Client: The target is a lipocalin/cytosolic fatty-acid binding domain-containing protein from Cytophagales, possibly a single domain of it.

Target sequence: MIYLTKEEKAKFEVVSHVDLNKYLGKWYEIAHLPFKFEDGCSNITATYTLNNNGSISVLNERMKDGKTKQATGKAKVVDKNSGAKLKVTFFWPFYGDYWIIKLDENYSYSVVGTPNRKFLWILSRTKQIDSELNSELIEFAKSKGFNVDNLIKTSHN

Starting minibinder: QSLLDKYSPEELRSQLMISAGFASEMFGPPGENPADVLIRWIRRNGHFTDEEKEAYIAILREAFR

Modelled complex:
């Protein structure tokens, strides 16, 4: 008989399949766990585009102190079975894990986290999501071991 | 091409701030300032000039103070 460790029981999974072409384009950030880069920011977006060589370009945009600011990065899919685990870099060789753990069937919202539960993003194709969906996504993240009491809502205008 | 030449100061600041967060996730002990994690790597990097190192470190120190 094989016993699962406490860590194995708490292990979260990514979504089973991501169609990358449907995932591309602009996402509005609805909420995030604390990340210094995003402190005091509003209008946070991430835009993903596919390059001819198969890599993914990342454009992060945000507003802080009345100024629009940008960062550019690269991503790649590292899990060919699901397409739901990516690595993202903005200054080689440092990367962040980008694991898609919940995804709307119409690609209207996405929940992205890191496996150590340090970072989490709730993303939407729209600037706002209704309160019922918001509560559902927060409860989902909580059920996966994220400290949702620390979630920070991002405003969009 | 040097990152100092490729990016505006504000863009470079953004690249470094995100990367400090990633470096902290990859290597940092809990509670350490993410800037210090990335700064240690920058100081040891043989591909950066002294001018580049000074600029990146100054940006990180300001951004994470």
């Amino acid at each position: 008989m094989i016993y699962l460790t406490k860590e194995e029981k708490a292990k979260f999974e990514v979504v089973s399949h991501v169609d990358l072409n449907k995932y591309l384009g602009k996402w509005y950030e609805i909420a995030h766990l604390p990340f210094k880069f995003e402190d005091g920011c509003s209008n946070i977006t991430a835009t993903y585009t596919l390059n001819n060589n198969g890599s993914i370009s990342v454009l992060n945009e945000r507003m802080k102190d009345g100024k629009t600011k940008q960062a550019t990065g690269k991503a790649k899919v590292v899990d060919k079975n699901s397409g739901a685990k990516l690595k993202v870099t903005f200054f080689w060789p440092f990367y962040g894990d980008y694991w898609i753990i919940k995804l709307d069937e119409n690609y209207s919202y996405s929940v992205v986290g890191t496996p150590n539960r340090k970072f989490l993003w709730i993303l939407s194709r729209t600037k706002q999501i209704d309160s019922e969906l918001n509560s559902e996504l927060i409860e989902f993240a909580k059920s996966k071991g994220f400290n949702v009491d620390n979630l920070i809502k991002t405003s969009h205008n | 091409q040097s990152l100092l030449d490729k990016y505006s100061p504000e863009e470079l600041r953004s690249q470094l701030m995100i990367s400090a967060g990633f470096a902290s996730e990859m290597f940092g002990p809990p509670g350490e300032n993410p800037a210090d994690v990335l700064i240690r790597w920058i100081r040891r990097n043989g591909h950066f000039t002294d001018e580049e190192k000074e600029a990146y470190i100054a940006i990180l120190r300001e951004a994470f103070r």

Consultant: Every structure and binding effect discussed here is predicted by a computer model rather than measured.

Client: What do Leu16→Thr and Met26→Tyr do to the binder?

Consultant: Predicted binding is sharply reduced. In the starting design, these first-helix residues rest against the target's aromatic rings, Leu16 on Phe91 and Met26 on Phe94 and Tyr95. The variant cannot be placed reliably. Threonine may offer too little hydrophobic surface, or tyrosine may fit badly.

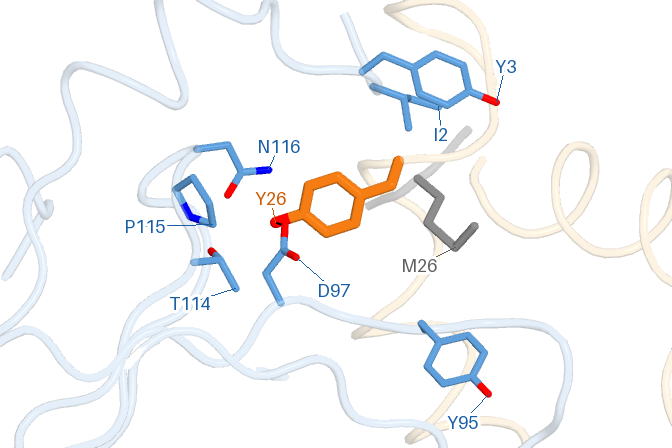
Met26→Tyr near target Tyr95, Asp97 and Asn116, with the old side chain gray, the new one orange and target residues blue. In every panel, a dashed line is a polar contact in that particular model; the text counts only contacts that most of the models share.

Client: And Ser14→Lys?

Consultant: The predicted effect is strongly negative. Ser14 hydrogen-bonds to the target's Arg62 and Gln70 backbone, whereas the variant has no dependable binding position. A positive charge beside target Arg62 and Lys69 is probably repelled.

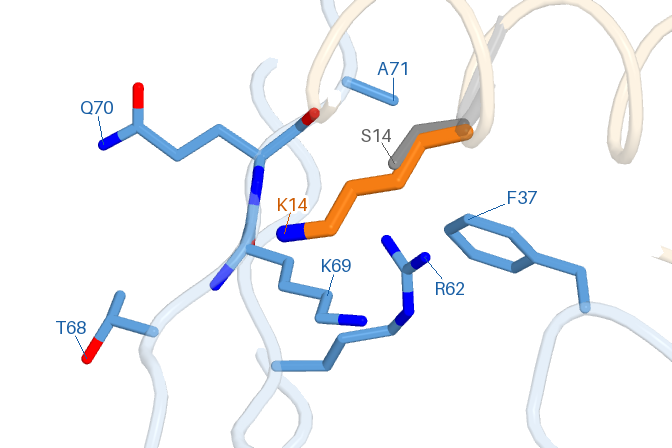
Ser14→Lys laid onto the earlier pose, near target Arg62, Lys69 and Gln70.

Client: How does Ala23→Ile fare?

Consultant: Predicted affinity is lower. Isoleucine keeps alanine's contact with target Phe94 and adds Tyr95, but the binder's Phe27 leaves Phe94 and its Trp41 leaves Pro93. The branched side chain may crowd its neighbours off the target.

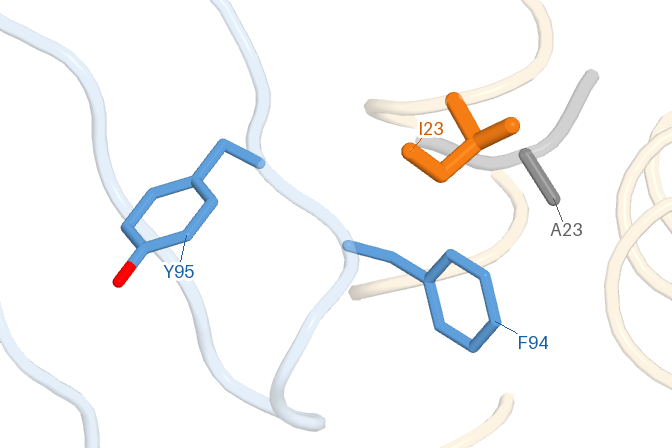
Ala23→Ile beside target Phe94 and Tyr95.

Client: What about Tyr7→Glu, in the loop before the first helix?

Consultant: Predicted binding is essentially unchanged. Tyr7 only grazes target Thr72, and glutamate finds no lasting partner. The binder's Glu11 gains hydrogen bonds to Thr72 while its Gln15 loses one to the target's Phe90 backbone, perhaps an even trade. The starting design remains the parent sequence.

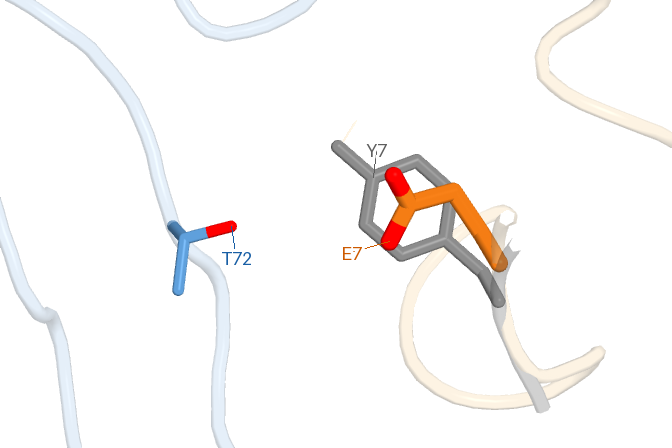
Tyr7→Glu near target Thr72.

Client: What happens with Gly21→Tyr and His47→Tyr?

Consultant: The modelled interface improves. Gly21 hardly reaches the target, but tyrosine there lies against Phe35, Lys36 and Phe37. In a binder loop, Tyr47 meets target Trp92 and Pro93, where histidine has no stable contact. Both rings plausibly bury more hydrophobic surface, though their contributions cannot be separated. Both join the parent sequence.

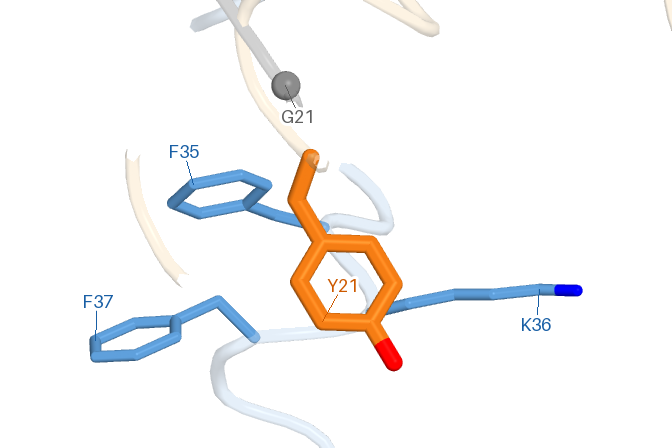
Gly21→Tyr with target Phe35, Lys36 and Phe37.

Client: And Leu38→Phe, in the second helix?

Consultant: The predicted effect is about neutral. Either side chain sits against target Phe91 and Phe94, so leucine seems to cover that patch adequately. The mutation is not kept.

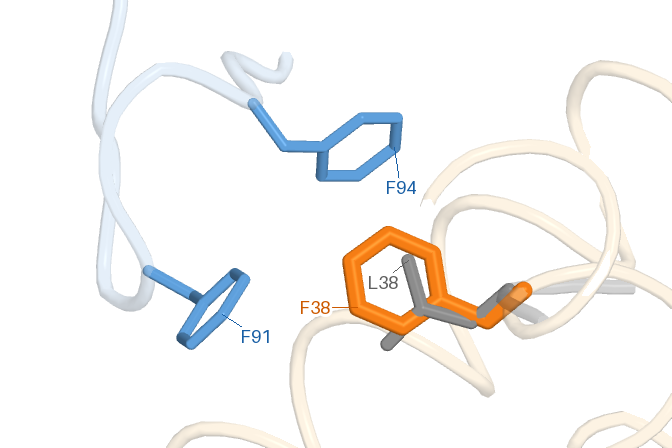
Leu38→Phe against target Phe91 and Phe94.

Client: How about Met26→Glu with Phe27→Tyr?

Consultant: This variant is a poorer predicted binder. Tyr27 preserves the contact with target Phe94, but Glu26 gives up methionine's contact with that ring and merely brushes target Ile2. The binder's Phe22 also loses target Phe35 and Phe119. Replacing a hydrophobic contact with an unpartnered charge may be the cost.

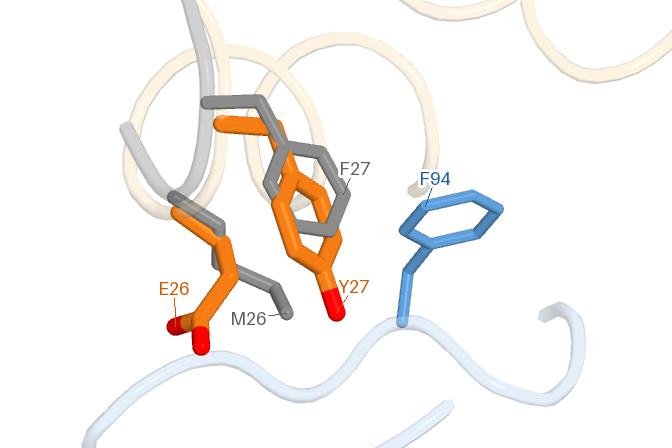
Met26→Glu and Phe27→Tyr near target Phe94, with the old binder laid onto the new pose.

Client: What comes of Tyr7→Phe and Phe27→Ser?

Consultant: The modelled interface deteriorates badly. In the current parent sequence, Tyr7 hydrogen-bonds to target Thr72, which phenylalanine cannot do, and Ser27 loses the contact with target Phe94. Since position 7 tolerates glutamate in the starting design, I suspect the missing ring at 27 matters more.

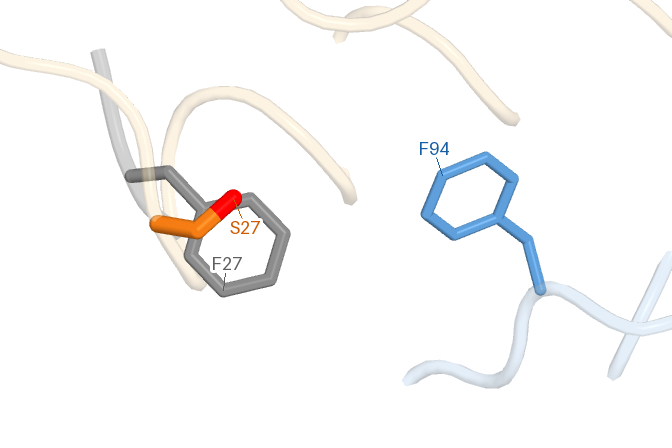
Phe27→Ser near target Phe94.

Client: And Phe22→Ala, Met26→Glu, Phe27→Tyr and Leu38→Phe together?

Consultant: Predicted affinity is higher, and all four enter the parent sequence. Phe22 touches target Phe35, Phe94, Phe119 and Trp121, while alanine retains only Phe35. Yet Glu26 now hydrogen-bonds to target Asn116 and, through its backbone, to Lys118. Tyr27 and Phe38 maintain their aromatic contacts. The other three mutations bring no gain without Ala22 in earlier variants, so removing the ring may let Glu26 reach its partners, although Ala22 is never tested alone.

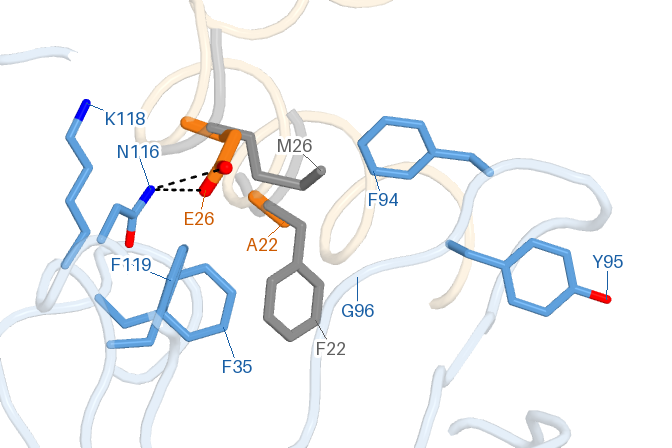
Phe22→Ala and Met26→Glu with target Phe35, Phe94, Asn116 and Lys118.

Client: What is the effect of Ile18→Ala and Phe38→Val?

Consultant: Predicted affinity is far lower, and the model finds no reliable arrangement for the complex. Ile18 nestles among target Phe35, Phe37 and Phe90, and Phe38 covers target Phe91 and Phe94. Shrinking both probably leaves these hydrophobic patches underfilled.

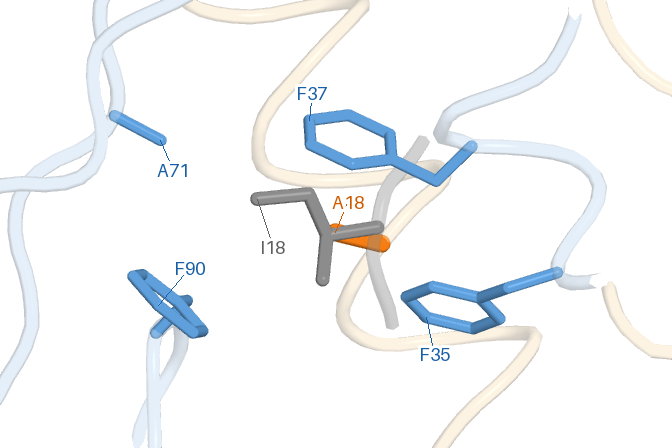
Ile18→Ala among target Phe35, Phe37 and Phe90.

Client: How does Tyr56→Leu, in the third helix, turn out?

Consultant: It makes a much poorer predicted binder. Both residues touch target Phe91, although elsewhere the binder's Glu11 and Glu26 lose hydrogen bonds to the target's Thr72 backbone and Lys118, respectively. The contacts do not readily explain so large a drop.

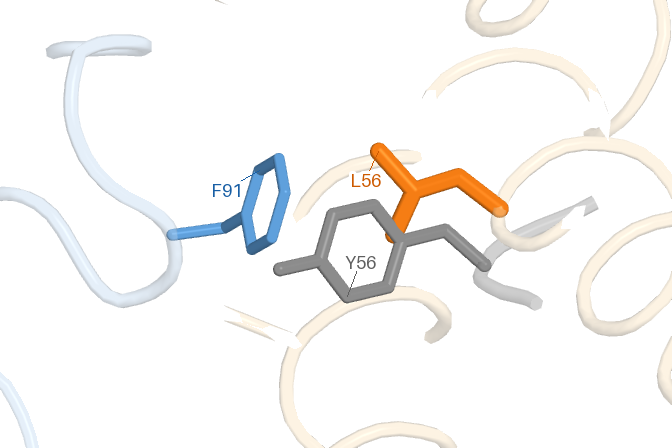
Tyr56→Leu beside target Phe91.

Client: What about Leu3→Lys, Ser19→Arg, Glu26→Ala and Phe38→Trp?

Consultant: Predicted binding is greatly reduced, and the binder shifts on the target. Positions 3 and 38 both leave target Phe91, with Lys3 meeting Trp92 and Trp38 meeting Pro93 and Phe94. Arg19 reaches Phe91 and hydrogen-bonds to the Trp92 backbone, while Ala26 loses the bonds to target Asn116 and Lys118. Added bulk and lost anchoring could both contribute.

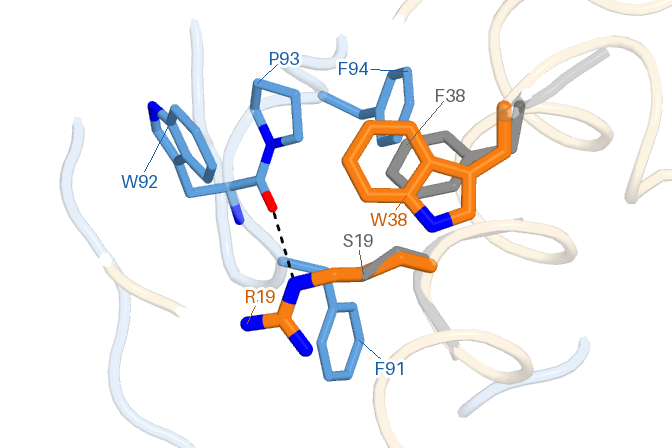
Ser19→Arg and Phe38→Trp around target Phe91, Trp92, Pro93 and Phe94, with the old binder laid onto the new pose.

Client: And Leu12→Asn with Glu25→Trp?

Consultant: The predicted effect is negative. Trp25 keeps glutamate's contact with target Phe119 and engages Lys118 more extensively. However, polar Asn12 loses leucine's contact with target Phe91, and the binder's Glu11 no longer bonds to Thr72. Those losses may outweigh anything tryptophan adds.

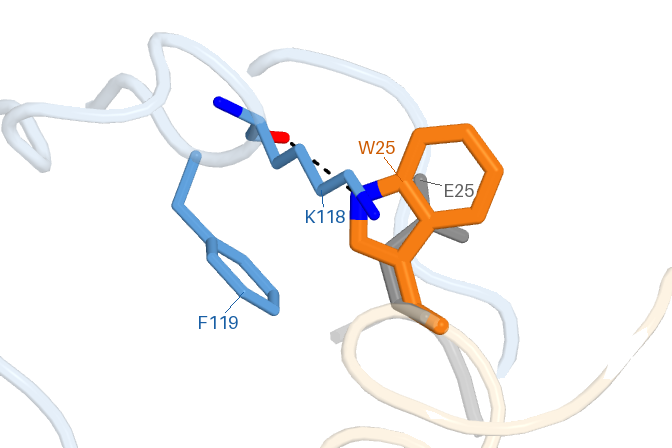
Glu25→Trp with target Lys118 and Phe119.

Client: What does Ser14→Gln do?

Consultant: Predicted binding is improved, so Gln14 joins the parent sequence. It keeps the hydrogen bond to target Arg62 and the contact with Ala71, and also lies along Gln70, though the binder's Glu11 loses its bonds to Thr72. Glutamine probably supplies extra reach without lysine's positive charge.

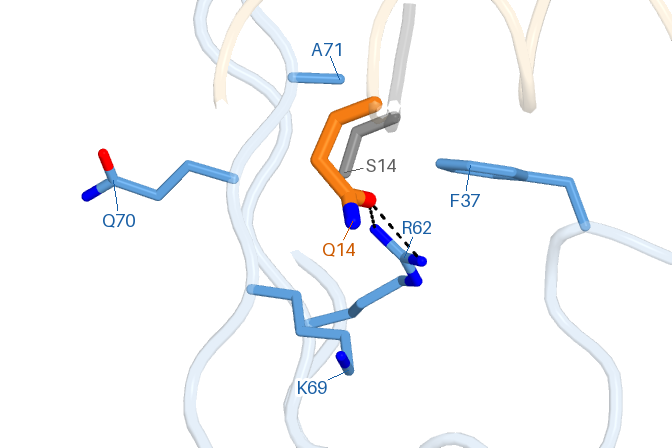
Ser14→Gln beside target Arg62, Gln70 and Ala71.

Client: How do Gln14→His and Tyr21→Gln perform?

Consultant: The modelled interface deteriorates severely, leaving no trustworthy placement. The variant replaces both the glutamine bonded to target Arg62 and the ring covering target Phe35, Lys36 and Phe37. Histidine may not match glutamine's bonding geometry, and Gln21 is less hydrophobic than tyrosine, but neither effect is isolated.

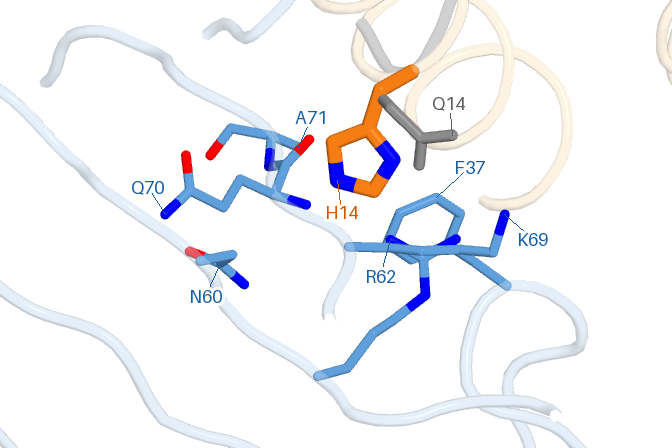
Gln14→His laid onto the earlier pose, near target Arg62, Gln70 and Ala71.

Client: And Arg13→Glu, Gln14→Asp, Ala22→Lys and Glu25→Trp?

Consultant: Predicted affinity is much lower. Position 13 has no persistent contact either way. Asp14 forms a salt bridge with target Arg62 but loses Gln70 and Ala71, and Trp25 again engages target Lys118 and Phe119. Lys22 extends among target Phe35, Phe94 and Phe119, where burying a charge is probably costly. A new salt bridge evidently does not guarantee a better prediction.

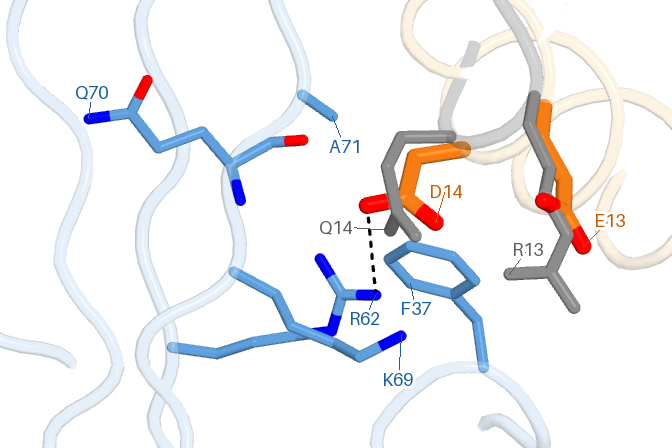
Gln14→Asp and Arg13→Glu near target Arg62, Lys69, Gln70 and Ala71.

Client: Which design is best overall?

Consultant: The one carrying Ser14→Gln, Gly21→Tyr, Phe22→Ala, Met26→Glu, Phe27→Tyr, Leu38→Phe and His47→Tyr. It is a far better predicted binder than the starting design, with a confidently modelled interface.

Final sequence: QSLLDKYSPEELRQQLMISAYAASEEYGPPGENPADVFIRWIRRNGYFTDEEKEAYIAILREAFR

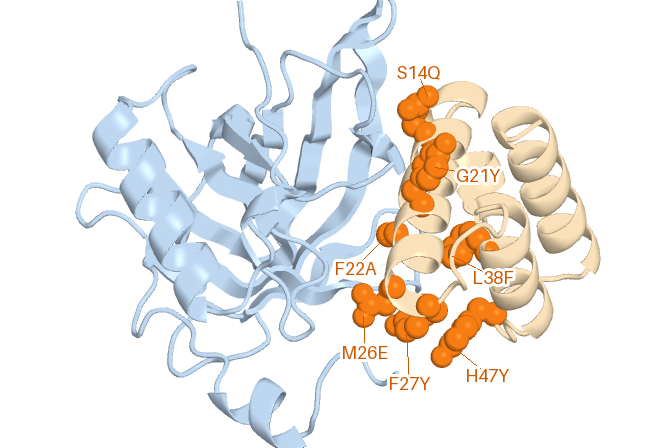
The final complex, with the target pale blue, the binder pale orange and side chains that differ from the start as orange spheres.

Client: What does this target want from a binder?

Consultant: The predictions favor broad hydrophobic coverage of its aromatic residues. Target Phe91 is surrounded by the binder's Leu3, Leu12, Leu16, Phe38, Trp41, Phe48 and Tyr56. Target Phe94 takes a small residue at binder position 23, a ring at 27, and leucine or phenylalanine at 38. Ile18 and Tyr21 cover the target's Phe35 and Phe37, and Tyr47 covers its Trp92 and Pro93.

Around those patches, the predictions favor well-placed polar groups: neutral Gln14 for target Arg62, Gln15 for Thr72, and Glu26 for Asn116 and Lys118, with Ala22 nearby. They disfavor lysine at 14, isoleucine at 23 and leucine at 56. Less certainly, because those mutations come in combinations, they also argue against shrinking the hydrophobic anchors, making them polar, or pushing charged side chains among the target's rings.